The target was an archaeal transcriptional repressor, possibly a single domain of it.

Target sequence: MMRGPSMSPDRNTEKASKPARRNTWQKQAIVENVMARHDHPTAQKIHNDLSALGIGIATVYRNLATMAEDGLISTVEHDGEVRYDRNVGPHAHAVCNVCDGIWDVPLPNNLPSALTPKGLATVDEIDLTFRGRCPTCV

Starting binder sequence: SLEIELIVKILNVPRDEIDEFIRRGTDFLLSLAPGPEEVETEAVARQSKKNPNLFDVKIKVKFTYPQ

In silico complex, binder last:
Amino acid sequence: MMRGPSMSPDRNTEKASKPARRNTWQKQAIVENVMARHDHPTAQKIHNDLSALGIGIATVYRNLATMAEDGLISTVEHDGEVRYDRNVGPHAHAVCNVCDGIWDVPLPNNLPSALTPKGLATVDEIDLTFRGRCPTCV
Amino acid sequence: SLEIELIVKILNVPRDEIDEFIRRGTDFLLSLAPGPEEVETEAVARQSKKNPNLFDVKIKVKFTYPQ
Repeated sequence: MMRGPSMSPDRNTEKASKPARRNTWQKQAIVENVMARHDHPTAQKIHNDLSALGIGIATVYRNLATMAEDGLISTVEHDGEVRYDRNVGPHAHAVCNVCDGIWDVPLPNNLPSALTPKGLATVDEIDLTFRGRCPTCV
Repeated sequence: SLEIELIVKILNVPRDEIDEFIRRGTDFLLSLAPGPEEVETEAVARQSKKNPNLFDVKIKVKFTYPQ
């Protein structure tokens, strides 16, 4: 005798938000949110944007950590909080200590040559940050 | 007072070049905003976990201006 599909399919259909499918959908939503913005969000801001979709904060943290580990995004630390940066190319940051804004700025042209006159092959990254008050907060 | 911090991070610096990178990085940062009332400098070098012969260097310069 078959296990009747009457009630089970409905329950299985409701559980068709099966963890694997929901996890894939949730990961995609997080990726799309981060990649569409340039405001260097915290995980909490990303979570707030996605809260109506039922994505939990722990899921957001795990996916952001994986993306950073894989080099798909980078991180910037400000005031004890991690900010996420979709821009993984060479650049500098300006940070406002009043409004907590973070902006991408060009890396000064002479910074590499000032630091590496010998042209060292092992140096992978030079990261420069300017911290102070932005023009609006001065 | 007005405070401005300049921070540069340099990854995978050979051990025998750490001191030169710190000196050059500090000098570069000091050149960006000269003339403060006070200047504080700090540098840290930490061994890379993946490459024991390479170091991650962080240099911070803080300028304090009156007013």

All structures and effects on binding described here came from computational models of the complex, not from measurements.

The first candidate carried the binder changes E5G, L11A and L54A and was predicted to bind worse. In the starting design, E5 and L11 of the first strand had made backbone hydrogen bonds to the target and rested against its R131 and E125, while loop residue L54 had touched target T122. The candidate could not be placed reliably, perhaps because all three side chains were shortened.

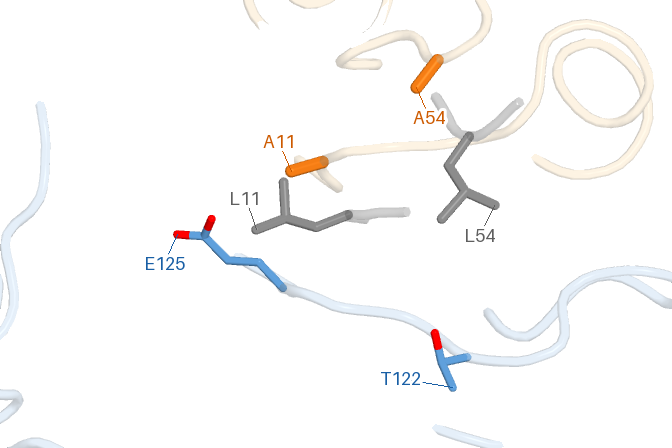
Binder changes L11A and L54A near target T122 and E125, with old side chains in gray, new ones in orange and target residues in blue. Dashes in these pictures mark polar contacts in a single prediction; only those that persist from model to model count as bonds in the text.

With K9E and L11V, predicted affinity decreased, and the starting design remained the parent. K9 had paired through its backbone with target D127, and L11 with target D124 and E125. No dependable model emerged to show which change mattered along this acidic stretch.

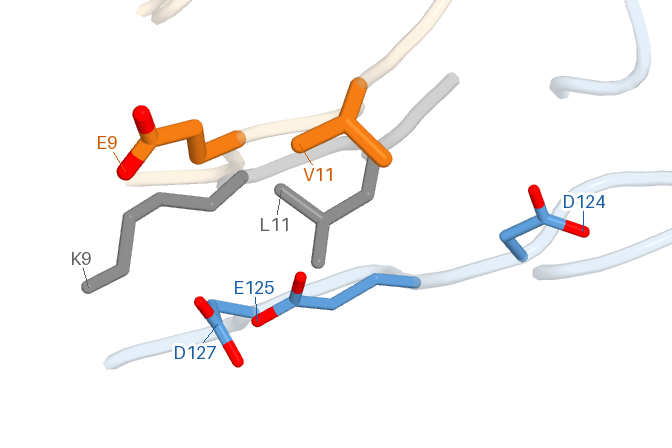
K9E and L11V beside target D124, E125 and D127.

The combination of L11R and E17F was predicted to stabilize the complex and became the parent. R11 lost the leucine's backbone hydrogen bonds but formed a salt bridge with target E125. In the first helix, E17 had only grazed target K118, whereas F17 lay against target P117, G119 and L120. Either the charge pairing or the added nonpolar contact could explain the gain.

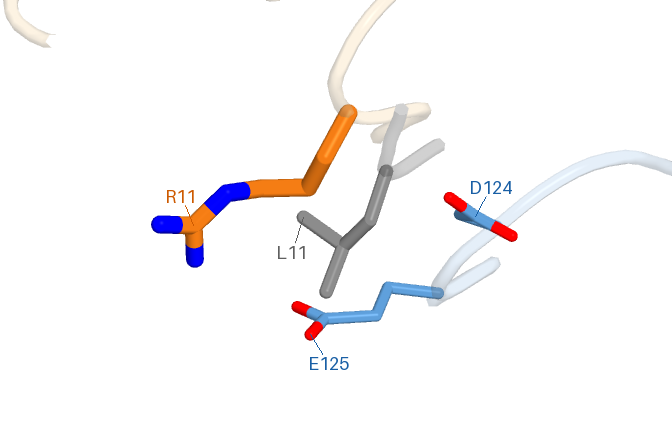
L11R beside target D124 and E125.

A candidate with K9I, I10E and E20R was a poorer predicted binder. I9 kept the backbone bond to target D127, and R20 still touched target P117. Position 10, however, shifted from target L115 to V123 and I126, and binder F21 lost much of its packing. A carboxylate among these nonpolar residues was a plausible cause.

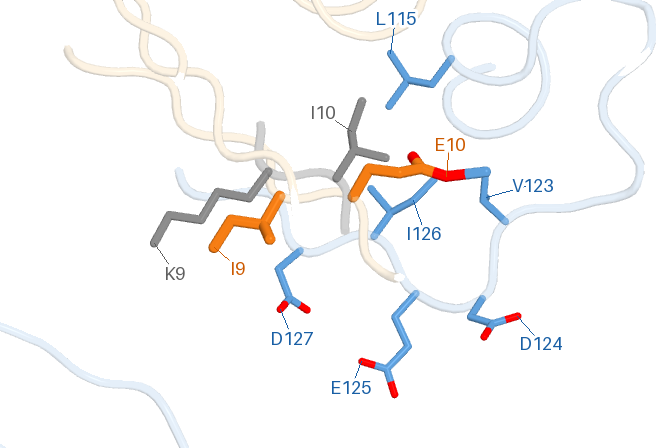
I10E and K9I with target L115, V123, I126 and D127.

Together, K9E and F21A were predicted to be harmless, though they were not adopted. E9 retained the backbone bond to target D127 despite their like charges. A21 barely reached target P117, where the phenylalanine had also covered target L115, L120 and V123. New contacts, including a salt bridge from binder R11 to target D127, may have compensated.

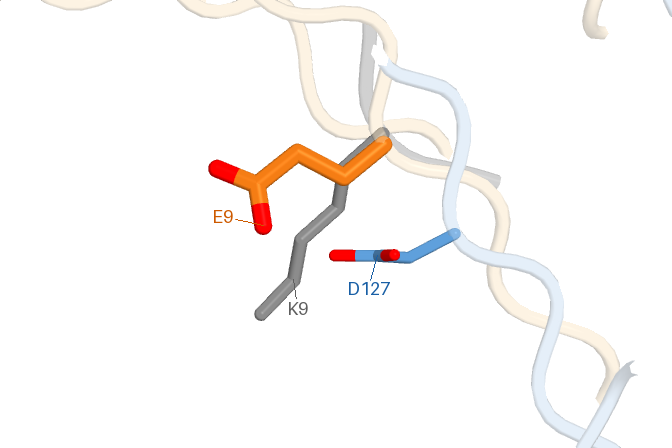
K9E next to target D127.

Predicted affinity for the candidate with I10Y, F17Q and F21W decreased sharply. The original residues had formed a nonpolar cluster against target L115, P117, L120 and V123. Larger rings may have crowded this patch while glutamine removed aromatic contact, but the modelled complex was too uncertain to tell.

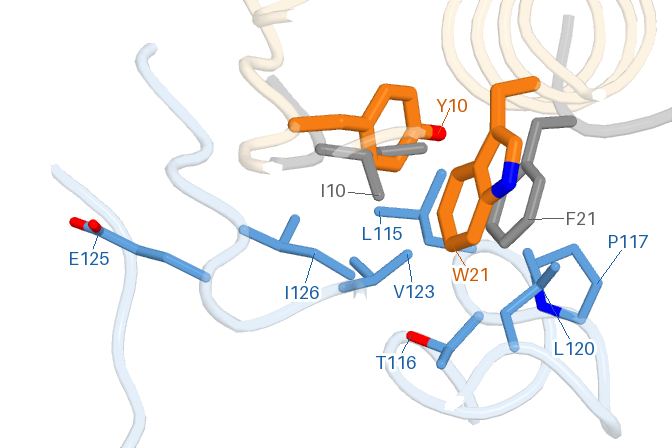
F21W and I10Y among target L115, P117, L120 and V123.

The changes I4F and K9I were predicted to be helpful, and both were carried forward. F4, like the isoleucine before it, only brushed the target near R131, and I9 preserved the backbone bond to target D127. Elsewhere, binder I10 gained contact with target V123, and R11 a salt bridge to target D127. Isoleucine's preference for strands may have contributed, although contacts at the changed positions did not explain the gain.

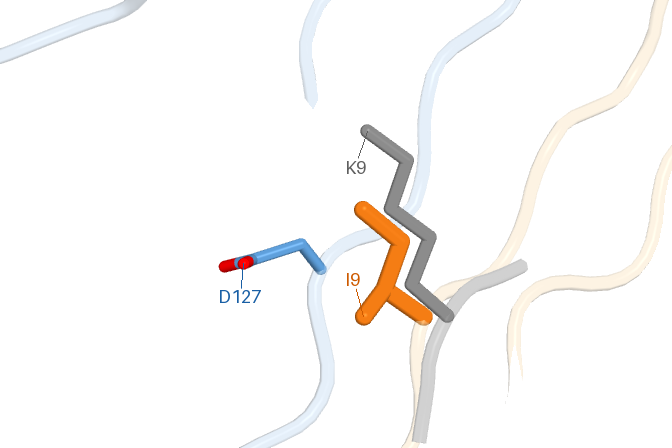
K9I next to target D127.

Combining V8L, F21V and E38R left predicted affinity about the same, so the parent was retained. L8 packed against target L115 and L128, which valine had scarcely reached, while V21 kept only target P117 from the phenylalanine's broad footprint. Position 38, in the second strand, had no steady target contact before or after. A gain at position 8 may have offset a loss at 21.

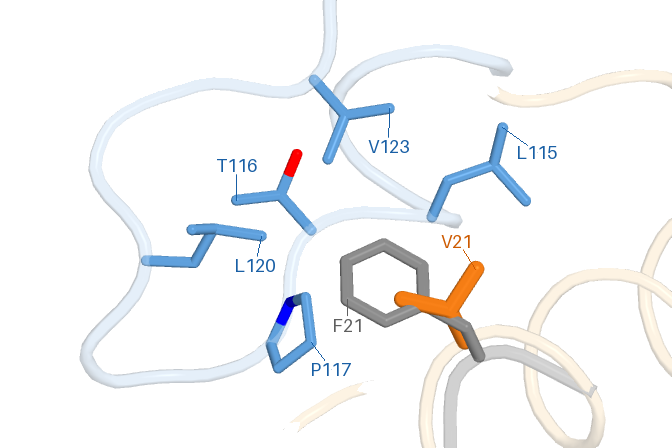
F21V facing target L115, P117, L120 and V123.

The set L6R, I7L and F21D was predicted to destabilize the complex severely, and no reliable binding arrangement was found. In the parent, L6 had rested on target F130, I7 had paired with the backbone of target T129, and F21 had covered the patch around target L115. Placing charges at two nonpolar sites was the likeliest explanation.

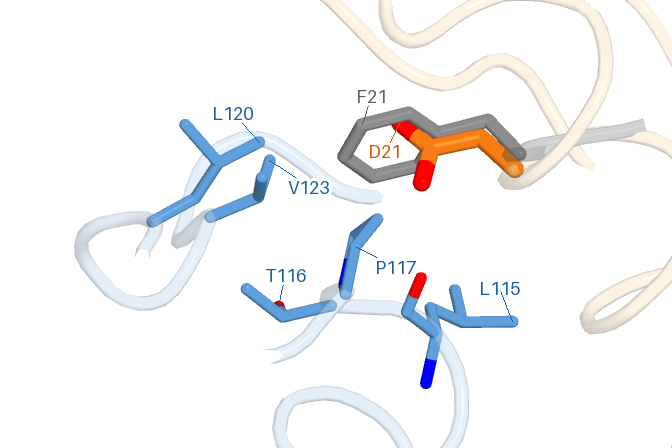
F21D, overlaid on the parent's pose, with target L115, P117, L120 and V123.

With E5D and R24V, the design was a far poorer predicted binder. E5 had bonded to target R131 through its backbone. R24 had reached from the helix to hydrogen-bond with the backbone of target A114 and lie along target L115, T116 and P117. Valine lacks that reach and side-chain bonding ability, although no trustworthy model was available to confirm the loss.

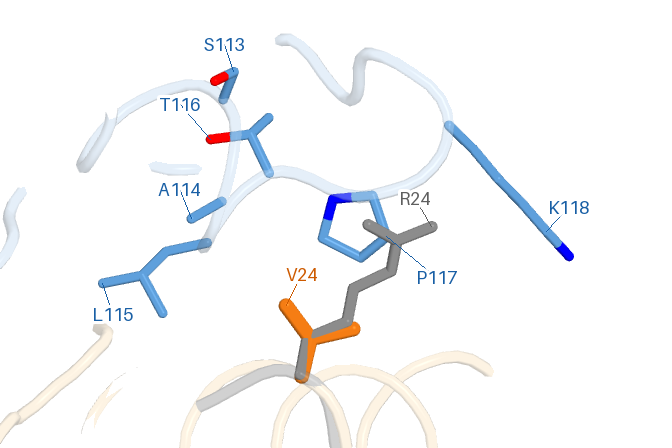
R24V near target A114, L115, T116 and P117.

The pair V8G and F17S was predicted to be very harmful and left the binder's placement uncertain. V8 had made only marginal contact around target L115 and L128, but glycine may have loosened the pairing strand. Serine probably also gave up the packing of F17 on target P117 and L120.

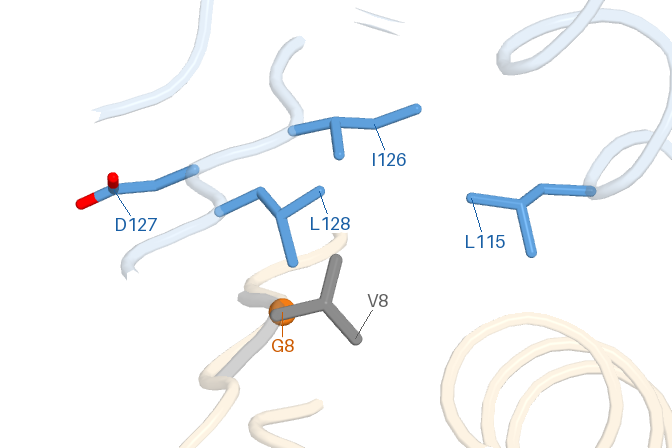
V8G near target L115, I126, D127 and L128.

A candidate carrying L6I, V8L and R15E was predicted to bind better and became the parent. I6 maintained the contact with target F130, and the longer L8 again reached target L115 and L128. Helix position 15 made no steady target contact in either form. Fuller packing at position 8 was the most apparent explanation, although that change was not tested alone.

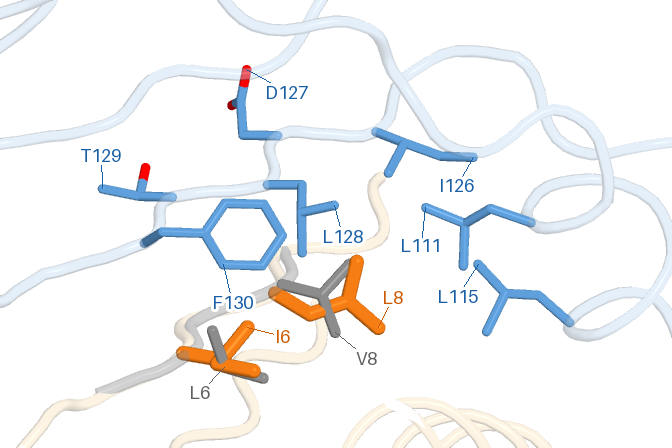
V8L and L6I with target L115, L128 and F130.

Introducing E5W and N12M made no appreciable difference to predicted affinity, and neither was kept. W5 preserved the backbone bond to target R131 and added packing against it, whereas M12 lost the asparagine's hydrogen bond to target E125. These effects were either small or offset each other.

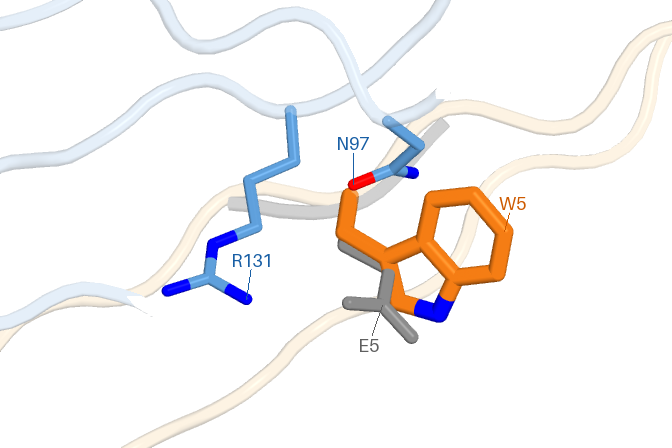
E5W beside target N97 and R131.

The candidate with I6N and G25I was predicted to bind much worse and could not be positioned with confidence. Asparagine put a polar group where I6 had met target F130. In the helix, G25 had sat just within reach of target L115, possibly leaving too little room for isoleucine.

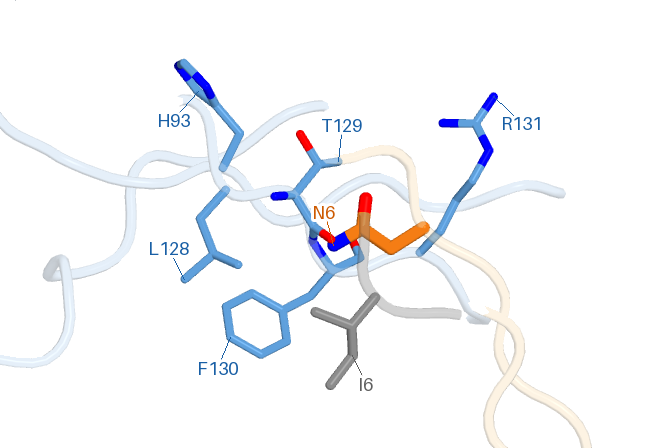
I6N, overlaid on the parent's pose, with target L128, T129, F130 and R131.

When I7R, I10W and R24E were combined, predicted affinity decreased greatly. R7 kept the backbone bond to target T129 but brought a positive charge close to target R131. W10 gained a hydrogen bond to the backbone of target L115, yet binder L8, R11 and N12 all lost contacts, suggesting that its bulk disturbed the strand. E24 lost the arginine's hydrogen bonds to the backbone of target A114 and T116. Any of the three could have contributed.

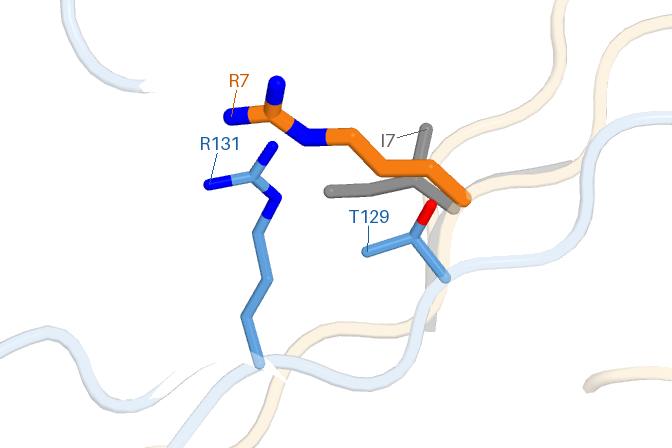
I7R beside target T129 and R131.

The changes E5D and F28V were predicted to be harmless but did not displace the parent. D5 kept the backbone bond to target R131. V28 exchanged the ring's contacts with target P108, N110, L111 and A114 for target L115, while binder L32 picked up target P108. The tolerance of E5D here pointed to R24V as the likelier cause of their earlier joint loss.

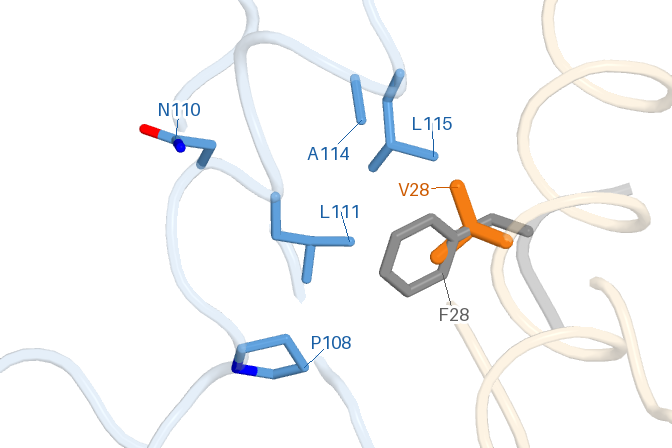
F28V among target P108, N110, L111, A114 and L115.

The best design overall carried I4F, L6I, V8L, K9I, L11R, R15E and E17F. It had a confidently modelled interface and was predicted to bind far better than the starting design.

Final binder sequence: SLEFEIILIIRNVPEDFIDEFIRRGTDFLLSLAPGPEEVETEAVARQSKKNPNLFDVKIKVKFTYPQ

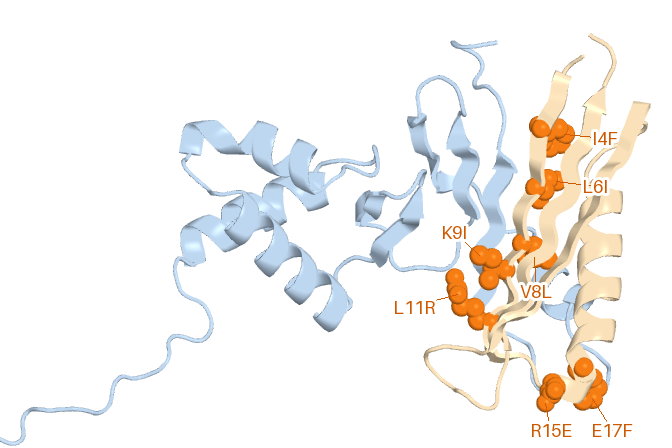
The final complex, with the target in pale blue, the binder in pale orange and side chains that differ from the start as orange spheres.

Overall, the predictions favored a binder strand whose positions 5, 7, 9 and 11 paired with the backbone of target R131, T129, D127 and E125. Position 5 accepted quite different side chains, isoleucine suited 7 and 9, and arginine at 11 complemented target E125 and D127. Between them, medium-sized aliphatic residues were favored at 6, 8 and 10, against target F130, L128, L115 and V123. On the binder helix, the preferred residues were phenylalanine at 17, against target P117 and L120, and arginine at 24, bonding to the backbone of target A114 and T116. The phenylalanines at 21 and 28 made broad contacts, but smaller nonpolar residues were tolerated in the combinations tried.

Because changes always came in groups, individual liabilities could only be inferred. The predictions argued against polar or charged residues at binder positions 6, 10, 17 and 21, larger side chains at 10, 21 and 25, glycine in the pairing strand, a positive charge at 7 beside target R131, and replacement of R24.